# Tuning a nanobody against a Sphingobacterium DUF3347 protein

The starting design was a 113-residue nanobody (VHH) modelled against a DUF3347 domain-containing protein from Sphingobacterium. All structures and binding effects here were computed, and none was measured. Residues are numbered sequentially along each chain, without an antibody numbering scheme.

Target sequence: MTLAACNNSKPNHTHAAHTAKEDEETSAATHETKADTAGVADTASKAEVTETAANTKADAPVAKDRSLDEVYSAYFELKDALARDNGQVAQQAAKKMQAVVAKIDAAKLETATAAAWKQYQRKLAFDTEHIAGIDENGHQREHFVTLSKNMYALLKVVKPDAPVYYQHCPMYNEGKGAHWLSKQKAIDNPYLGKSMPTCGSTVETIQ

Starting nanobody: DVQLVESGGGLVQPGGSLRLSCAASESSLSKYTIAWYRQGPGEQRELVAVINSKGITAYADSVKGRFTISRDNAKNMVYLLMSNLRPEDTAVYYCNRLGKGPWGQGTQVTVSS

Folding the sequences together gives this model.
Amino acid sequence: MTLAACNNSKPNHTHAAHTAKEDEETSAATHETKADTAGVADTASKAEVTETAANTKADAPVAKDRSLDEVYSAYFELKDALARDNGQVAQQAAKKMQAVVAKIDAAKLETATAAAWKQYQRKLAFDTEHIAGIDENGHQREHFVTLSKNMYALLKVVKPDAPVYYQHCPMYNEGKGAHWLSKQKAIDNPYLGKSMPTCGSTVETIQ
Amino acid sequence: DVQLVESGGGLVQPGGSLRLSCAASESSLSKYTIAWYRQGPGEQRELVAVINSKGITAYADSVKGRFTISRDNAKNMVYLLMSNLRPEDTAVYYCNRLGKGPWGQGTQVTVSS
């Protein structure tokens, strides 16, 4: 996936087949960024898998923990609403997320999931409450920066059923950039919205 | 608050060029991400170009290849060079910190034969 929407306008890196003297051109090489390989954050998950395998039937694969799926689903709805510049829909998605976060009882979760949830529940609730309290995209996006950092940390411990893409845009947050999570590898930027939807890149795949 | 002032608009024929300027009255722009927006009659403001403090740029698909945003920190200015203008580029153009501050009066660009 190219970063054309967010790249520096210096195109030295993608000269064109126009240098022409080369049929090596195949430089259309390519969109799939090395960020896919950066999703090799599997090291942490592998250690975790080894630990859990010691506690369960050795001949069965460990089922992924799905107890937080409603939290993830609400987060993705919120991300998509921000990508469409829709503050009212974002507010409603945040209200749903707020309710789901409030109802999850750590005492009913598996041990590792409960530990992670205790660490992040209040942080998620804080930003979710603020996003739910307003329908104006600017303030919603400010809180979404921190919400996304905490969701990322949670997803690194409580892995999703399907790949989730950790993505980044360098334009938001006064040049510091900002991250988000998406179920799709394609970039649909929640900070710059519909005007510049493809600004960003995948920096890690969580699976 | 950083007050930004737009200038450089005017009447131009299709295919023509204009350079818009964005200036701050009392603050350095060098630390800020600055964006150009446009608003046609009866339309919402549309983000068309952005440049961050490190000089990285991004453009809306409708203007990519025709518009160039740049900054000159020594002159405390951000510019939008618009080339190959089309009637649909007719709008009031604004610069802003990605919605994080007061909007100026804007500068009118009219593309008409």

The nanobody sat against target loops. In its CDR2, Val50, Asn52 and Ile56 gathered around the target's Met171, and Asn52 hydrogen-bonded to the backbone of Pro170. Val50, Ala58 and framework Leu47 covered the target's Met196, while CDR3 Leu98 rested on Leu192. The target's Glu174 formed salt bridges with the binder's Arg97 and Lys100 and a hydrogen bond with the backbone of CDR1 Thr33.

Each round tested swaps on the current lead, the best design up to that point.

## Round 1: Thr33Ile + Ile56Val

The Thr33Ile + Ile56Val variant was scored as strongly detrimental to predicted binding. It could not be placed reliably on the target. The swaps removed a hydroxyl near the target's Glu174 and shortened a side chain lying on Met171, but their effects could not be separated.

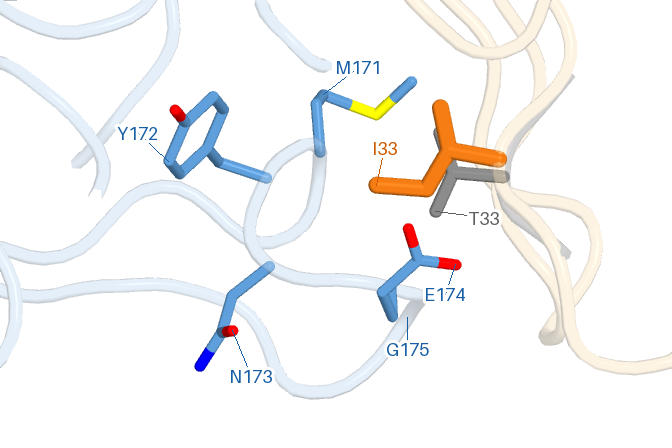
Thr33Ile beside target residues Met171 to Gly175, with the old side chain gray, the new one orange and the target blue. The close-ups each come from a single predicted structure, whose polar contacts are dashed; a bond that most other predictions lack is treated as absent in the text.

## Round 2: Lys31Pro + Thr33Val + Thr57Ile

This variant's predicted grip on the target loosened, and its position was again uncertain. Lys31 had only grazed the target's Glu174, and Thr57 had brushed Ala5 to Asn7 and Met171. Proline might have constrained CDR1, though no single swap could be blamed.

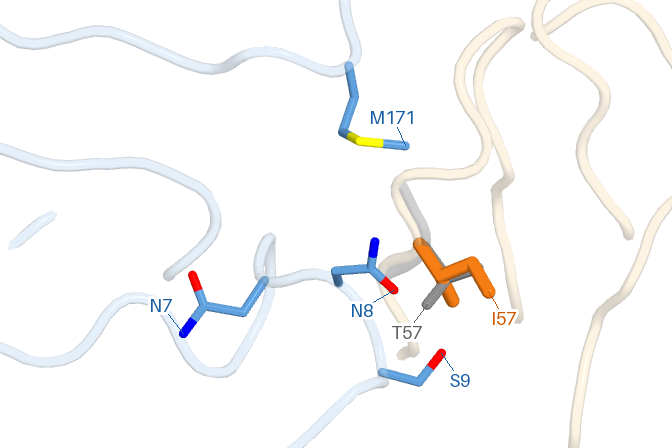
Thr57Ile, overlaid on the earlier pose, with the target's Asn7, Asn8, Ser9 and Met171.

## Round 3: Ala58Ile

Per the model, Ala58Ile probably lowered affinity. Alanine had fitted against the target's Met196, whereas isoleucine gave no dependable binding geometry. A larger, branched side chain may have been too much for that space.

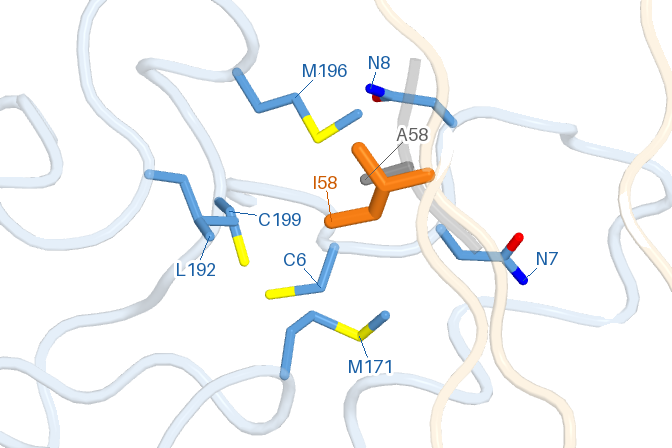
Ala58Ile among target residues including Cys6, Met171, Met196 and Cys199.

## Round 4: Gly55Leu + Thr57Tyr

Introducing Gly55Leu + Thr57Tyr greatly increased predicted affinity, and the variant became the current lead. Where Thr57 had made glancing contacts, Tyr57 lay against the target's Asn7 and bonded to it backbone to backbone. Leu55 only skimmed Asn7.

The binder's Ile56 also gained packing on Cys6 and Pro170, although Lys100 lost its salt bridge. The pair may have helped CDR2 hold the target's N-terminal segment alongside the Met171 loop.

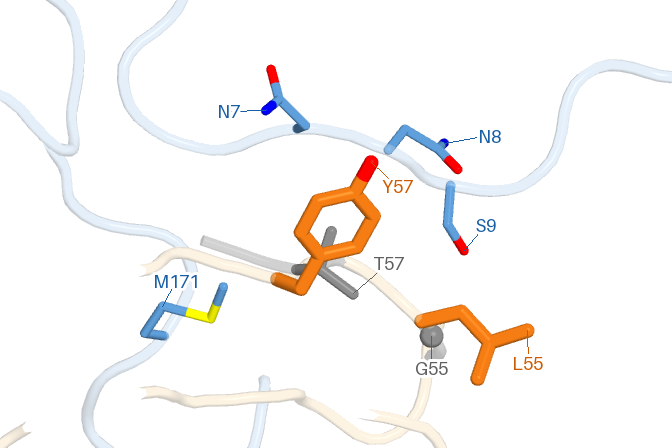
Thr57Tyr and Gly55Leu with the target's Asn7, Asn8, Ser9 and Met171.

## Round 5: Leu55Gly

According to the structural model, reverting Leu55 to glycine decreased binding. A faint contact with the target's Asn7 gave way to an equally faint one with Asn8, while the binder's Ile56 picked up Asn8 and Lys100 reached Glu142. Leucine evidently helped in this background, but the contacts did not show why.

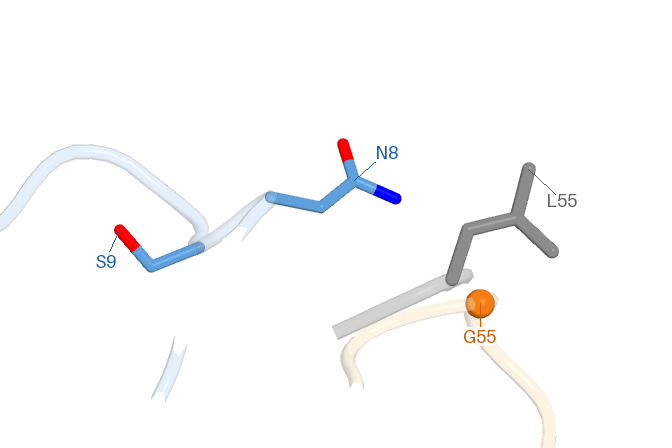
Leu55Gly near the target's Asn8 and Ser9.

## Round 6: Leu55Glu + Tyr57Phe

Scoring marked Leu55Glu + Tyr57Phe as detrimental to predicted binding. Glu55 found no stable partner. Phe57 packed farther along the target, on Ser9, Lys10 and Pro11, without the backbone bond to Asn7. Either the missing hydroxyl or the new negative charge could have contributed.

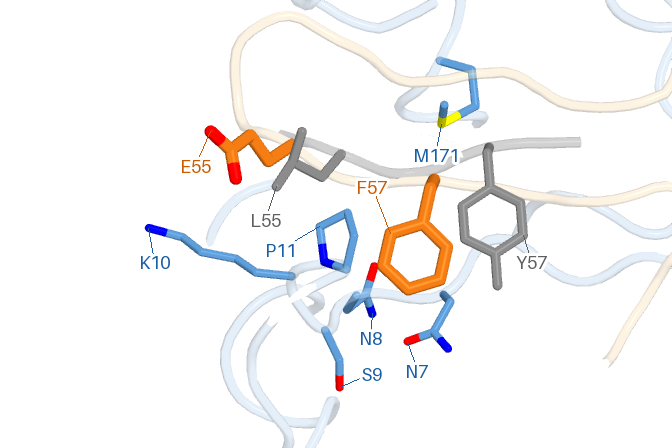
Tyr57Phe and Leu55Glu with the target's Asn7 to Pro11 and Met171.

## Round 7: Thr33Pro + Tyr57Ile

The modelled grip of Thr33Pro + Tyr57Ile was looser. In the current lead, Thr33 had hydrogen-bonded to the target's Met171 backbone and to Glu174. Proline, with neither a hydroxyl nor a backbone NH, kept neither bond.

Ile57 lost the hold on Asn7, and Ile56 came off Cys6. New contacts from the binder's Lys54 to Gly175 and from Lys100 to Glu142 apparently did not compensate.

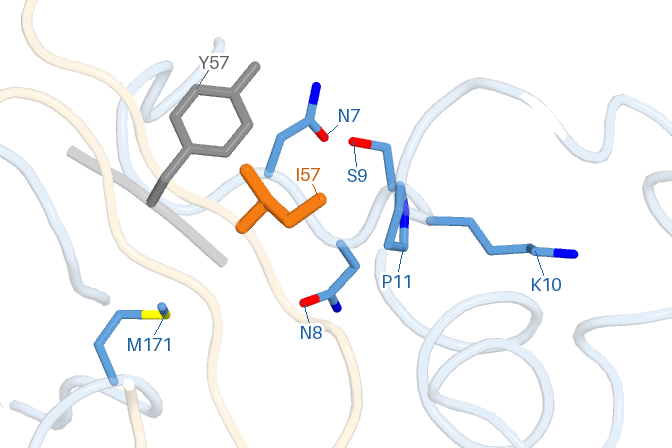
Tyr57Ile beside the target's Asn7 to Pro11 and Met171.

## Round 8: Tyr32Arg + Asn52Phe + Tyr59Ile

The model suggested that these swaps lowered affinity sharply, and it produced no trustworthy complex. Tyr32 had leaned on the target's Glu174, and Tyr59 had grazed Ser195 and Met196. Phenylalanine could not reproduce Asn52's side-chain bond to the Pro170 backbone, a plausible cause that was never tested alone.

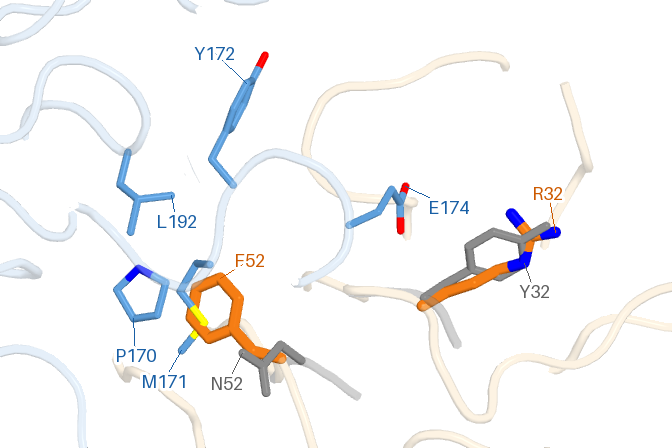
Asn52Phe and Tyr32Arg, overlaid on the earlier pose, with the target's Pro170, Met171, Tyr172, Glu174 and Leu192.

## Round 9: Lys31Arg + Thr33Gln + Ile56Leu

Introducing these swaps decreased predicted affinity. Arg31 stayed as peripheral as lysine. Gln33 packed on the target's Tyr172 and Glu174 and bonded to the Glu174 backbone, but gave up the bond to Met171. Leu56 kept Pro170 and Met171 while losing Cys6, hinting that isoleucine's shape mattered. The binder's Lys100 regained its salt bridge, so that interaction alone did not ensure a better design.

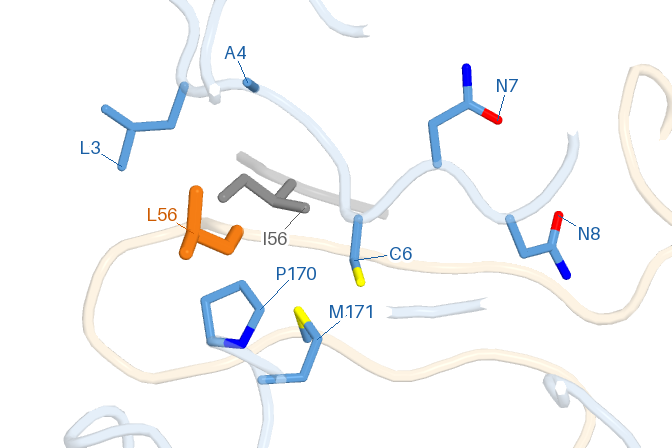
Ile56Leu among target residues including Cys6, Pro170 and Met171.

## Round 10: Leu29Ile + Thr33Val + Tyr57Ile

In the structural model, this combination decreased binding substantially. Position 29 had no lasting target contact before or after. Val33 lacked threonine's hydrogen bonds, and Ile57 again failed to hold the target's Asn7. The nanobody shifted, and its Asn52 lost the bond to Pro170, so the disruption reached beyond the swapped positions.

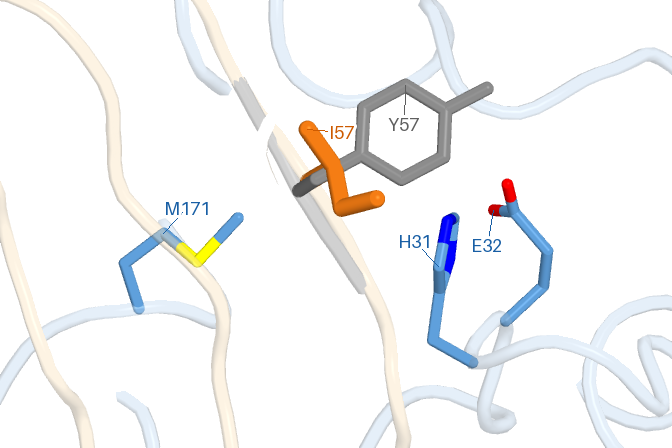
Tyr57Ile, with the old binder overlaid on the new pose, near the target's His31, Glu32 and Met171.

## Round 11: Tyr57Ser

Tyr57Ser was scored as highly detrimental to predicted binding. Serine lost the packing and backbone bond with the target's Asn7, the pose moved, and the binder's Ile56 let go of Cys6 and Pro170. Lys64 reached Asn8 and Lys100 paired with Glu174, without rescuing the design.

This swap isolated position 57. Serine retained a hydroxyl and could in principle make the same backbone bond, suggesting that tyrosine's large ring helped position the two chains.

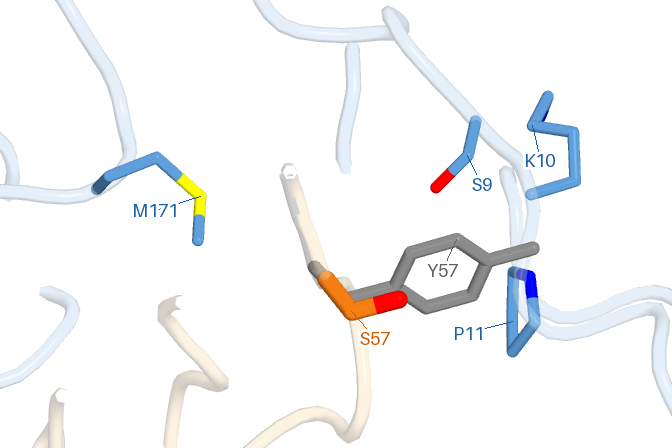
Tyr57Ser, with the old binder overlaid on the new pose, near the target's Ser9, Lys10, Pro11 and Met171.

## Round 12: Gly99Phe

With Gly99Phe the predicted grip tightened, making this the current lead. Glycine had offered no steady contact, whereas phenylalanine packed against the target's Tyr172 and Leu192, probably burying exposed hydrophobic surface.

The binder's Ala58 gained Cys199, Thr33 packed on Met171, and Lys100 recovered its Glu174 salt bridge. The gain came despite Thr33 losing its backbone bond to Glu174, and Leu47 losing its Ser195 bond and Leu192 packing.

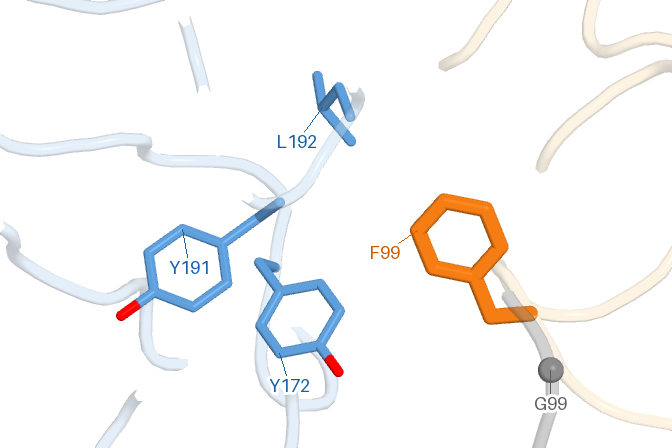
Gly99Phe with the target's Tyr172, Tyr191 and Leu192.

## Round 13: Leu55Lys + Tyr59Ile + Lys100Ala

Per the model, these swaps probably reduced affinity. Leu55 had by then lost regular contact, and Lys55 merely brushed the target's Met1 to Ala4. Ile59 gained a backbone bond to Asn7, while Thr33 came off Met171.

Ala100 surrendered lysine's packing and salt bridge with Glu174, although the binder's Arg97 took up the charge pairing. Removing Lys100 may have contributed to the decline, but it was not isolated.

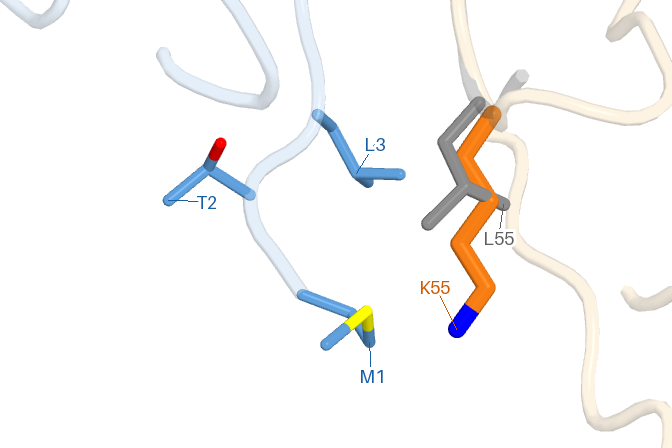
Leu55Lys, with the old binder overlaid on the new pose, beside the target's Met1, Thr2 and Leu3.

## Round 14: Thr33Val + Leu55Gly + Tyr59Leu

Introducing this trio increased predicted affinity, and it became the current lead. The contacts offered little explanation. Val33 touched the target's Met171 more lightly than threonine had, Gly55 skimmed Leu3 and Ala4, and Leu59 remained at the edge of Met196.

Thr33Val and Leu55Gly had both appeared in losing variants. A swap's effect can depend on its companions, and none of these three could be credited individually.

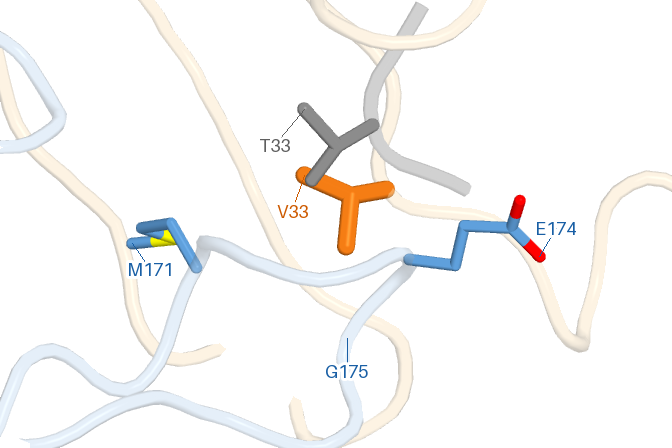
Thr33Val beside the target's Met171, Glu174 and Gly175.

## Round 15: Ile56Asp

According to the structural model, Ile56Asp decreased binding markedly. Isoleucine had packed on the target's Cys6 and Met171, whereas aspartate only grazed Ala4, Pro170 and Met171. A short, charged side chain probably suited this nonpolar patch poorly.

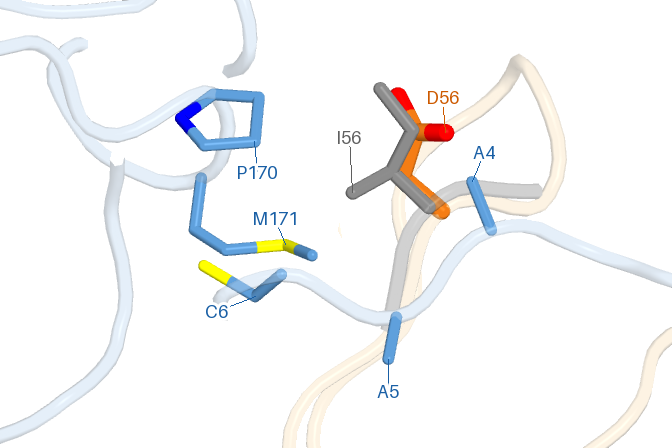
Ile56Asp with the target's Ala4, Ala5, Cys6, Pro170 and Met171.

## The resulting design

The round 14 variant was the best overall, with a confidently modelled interface and far better predicted binding than the start. It carried Thr33Val + Thr57Tyr + Tyr59Leu + Gly99Phe, with position 55 back at glycine.

Final nanobody: DVQLVESGGGLVQPGGSLRLSCAASESSLSKYVIAWYRQGPGEQRELVAVINSKGIYALADSVKGRFTISRDNAKNMVYLLMSNLRPEDTAVYYCNRLFKGPWGQGTQVTVSS

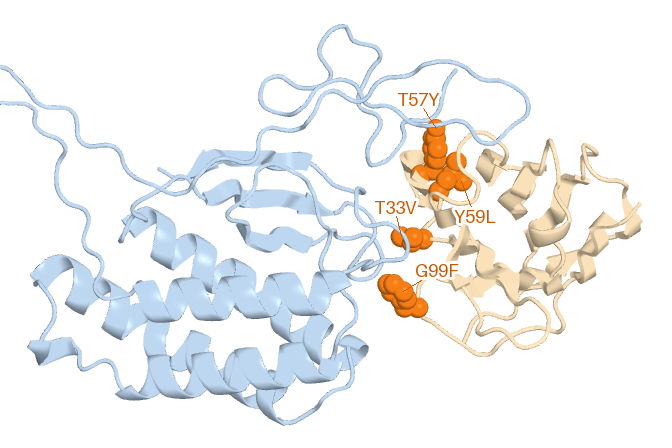
The final complex, with the target pale blue, the binder pale orange and side chains that differ from the start shown as orange spheres.

## What this target wants from a binder

The predictions favored hydrophobic coverage of the target's Met171 and Met196, supplied by the binder's Leu47, Val50, Ile56, Ala58 and Leu98. Asn52 added a polar anchor to the Pro170 backbone, and Lys100 paired with Glu174, though neither was tested alone.

They also favored large aromatic side chains at binder positions 57 and 99. In the final model, Tyr57 packed on the target's Leu3 to Ala5 and made backbone bonds with Ala4 and Cys6, a different register from its earlier hold on Asn7. Phe99 covered Tyr172 and Leu192.

The clearest things to avoid, by these predictions, were a negative charge at binder position 56, a small side chain at 57 and added bulk at 58. Positions 33, 55 and 59 ended with only light contacts, and their best residues appeared to depend on the rest of the design.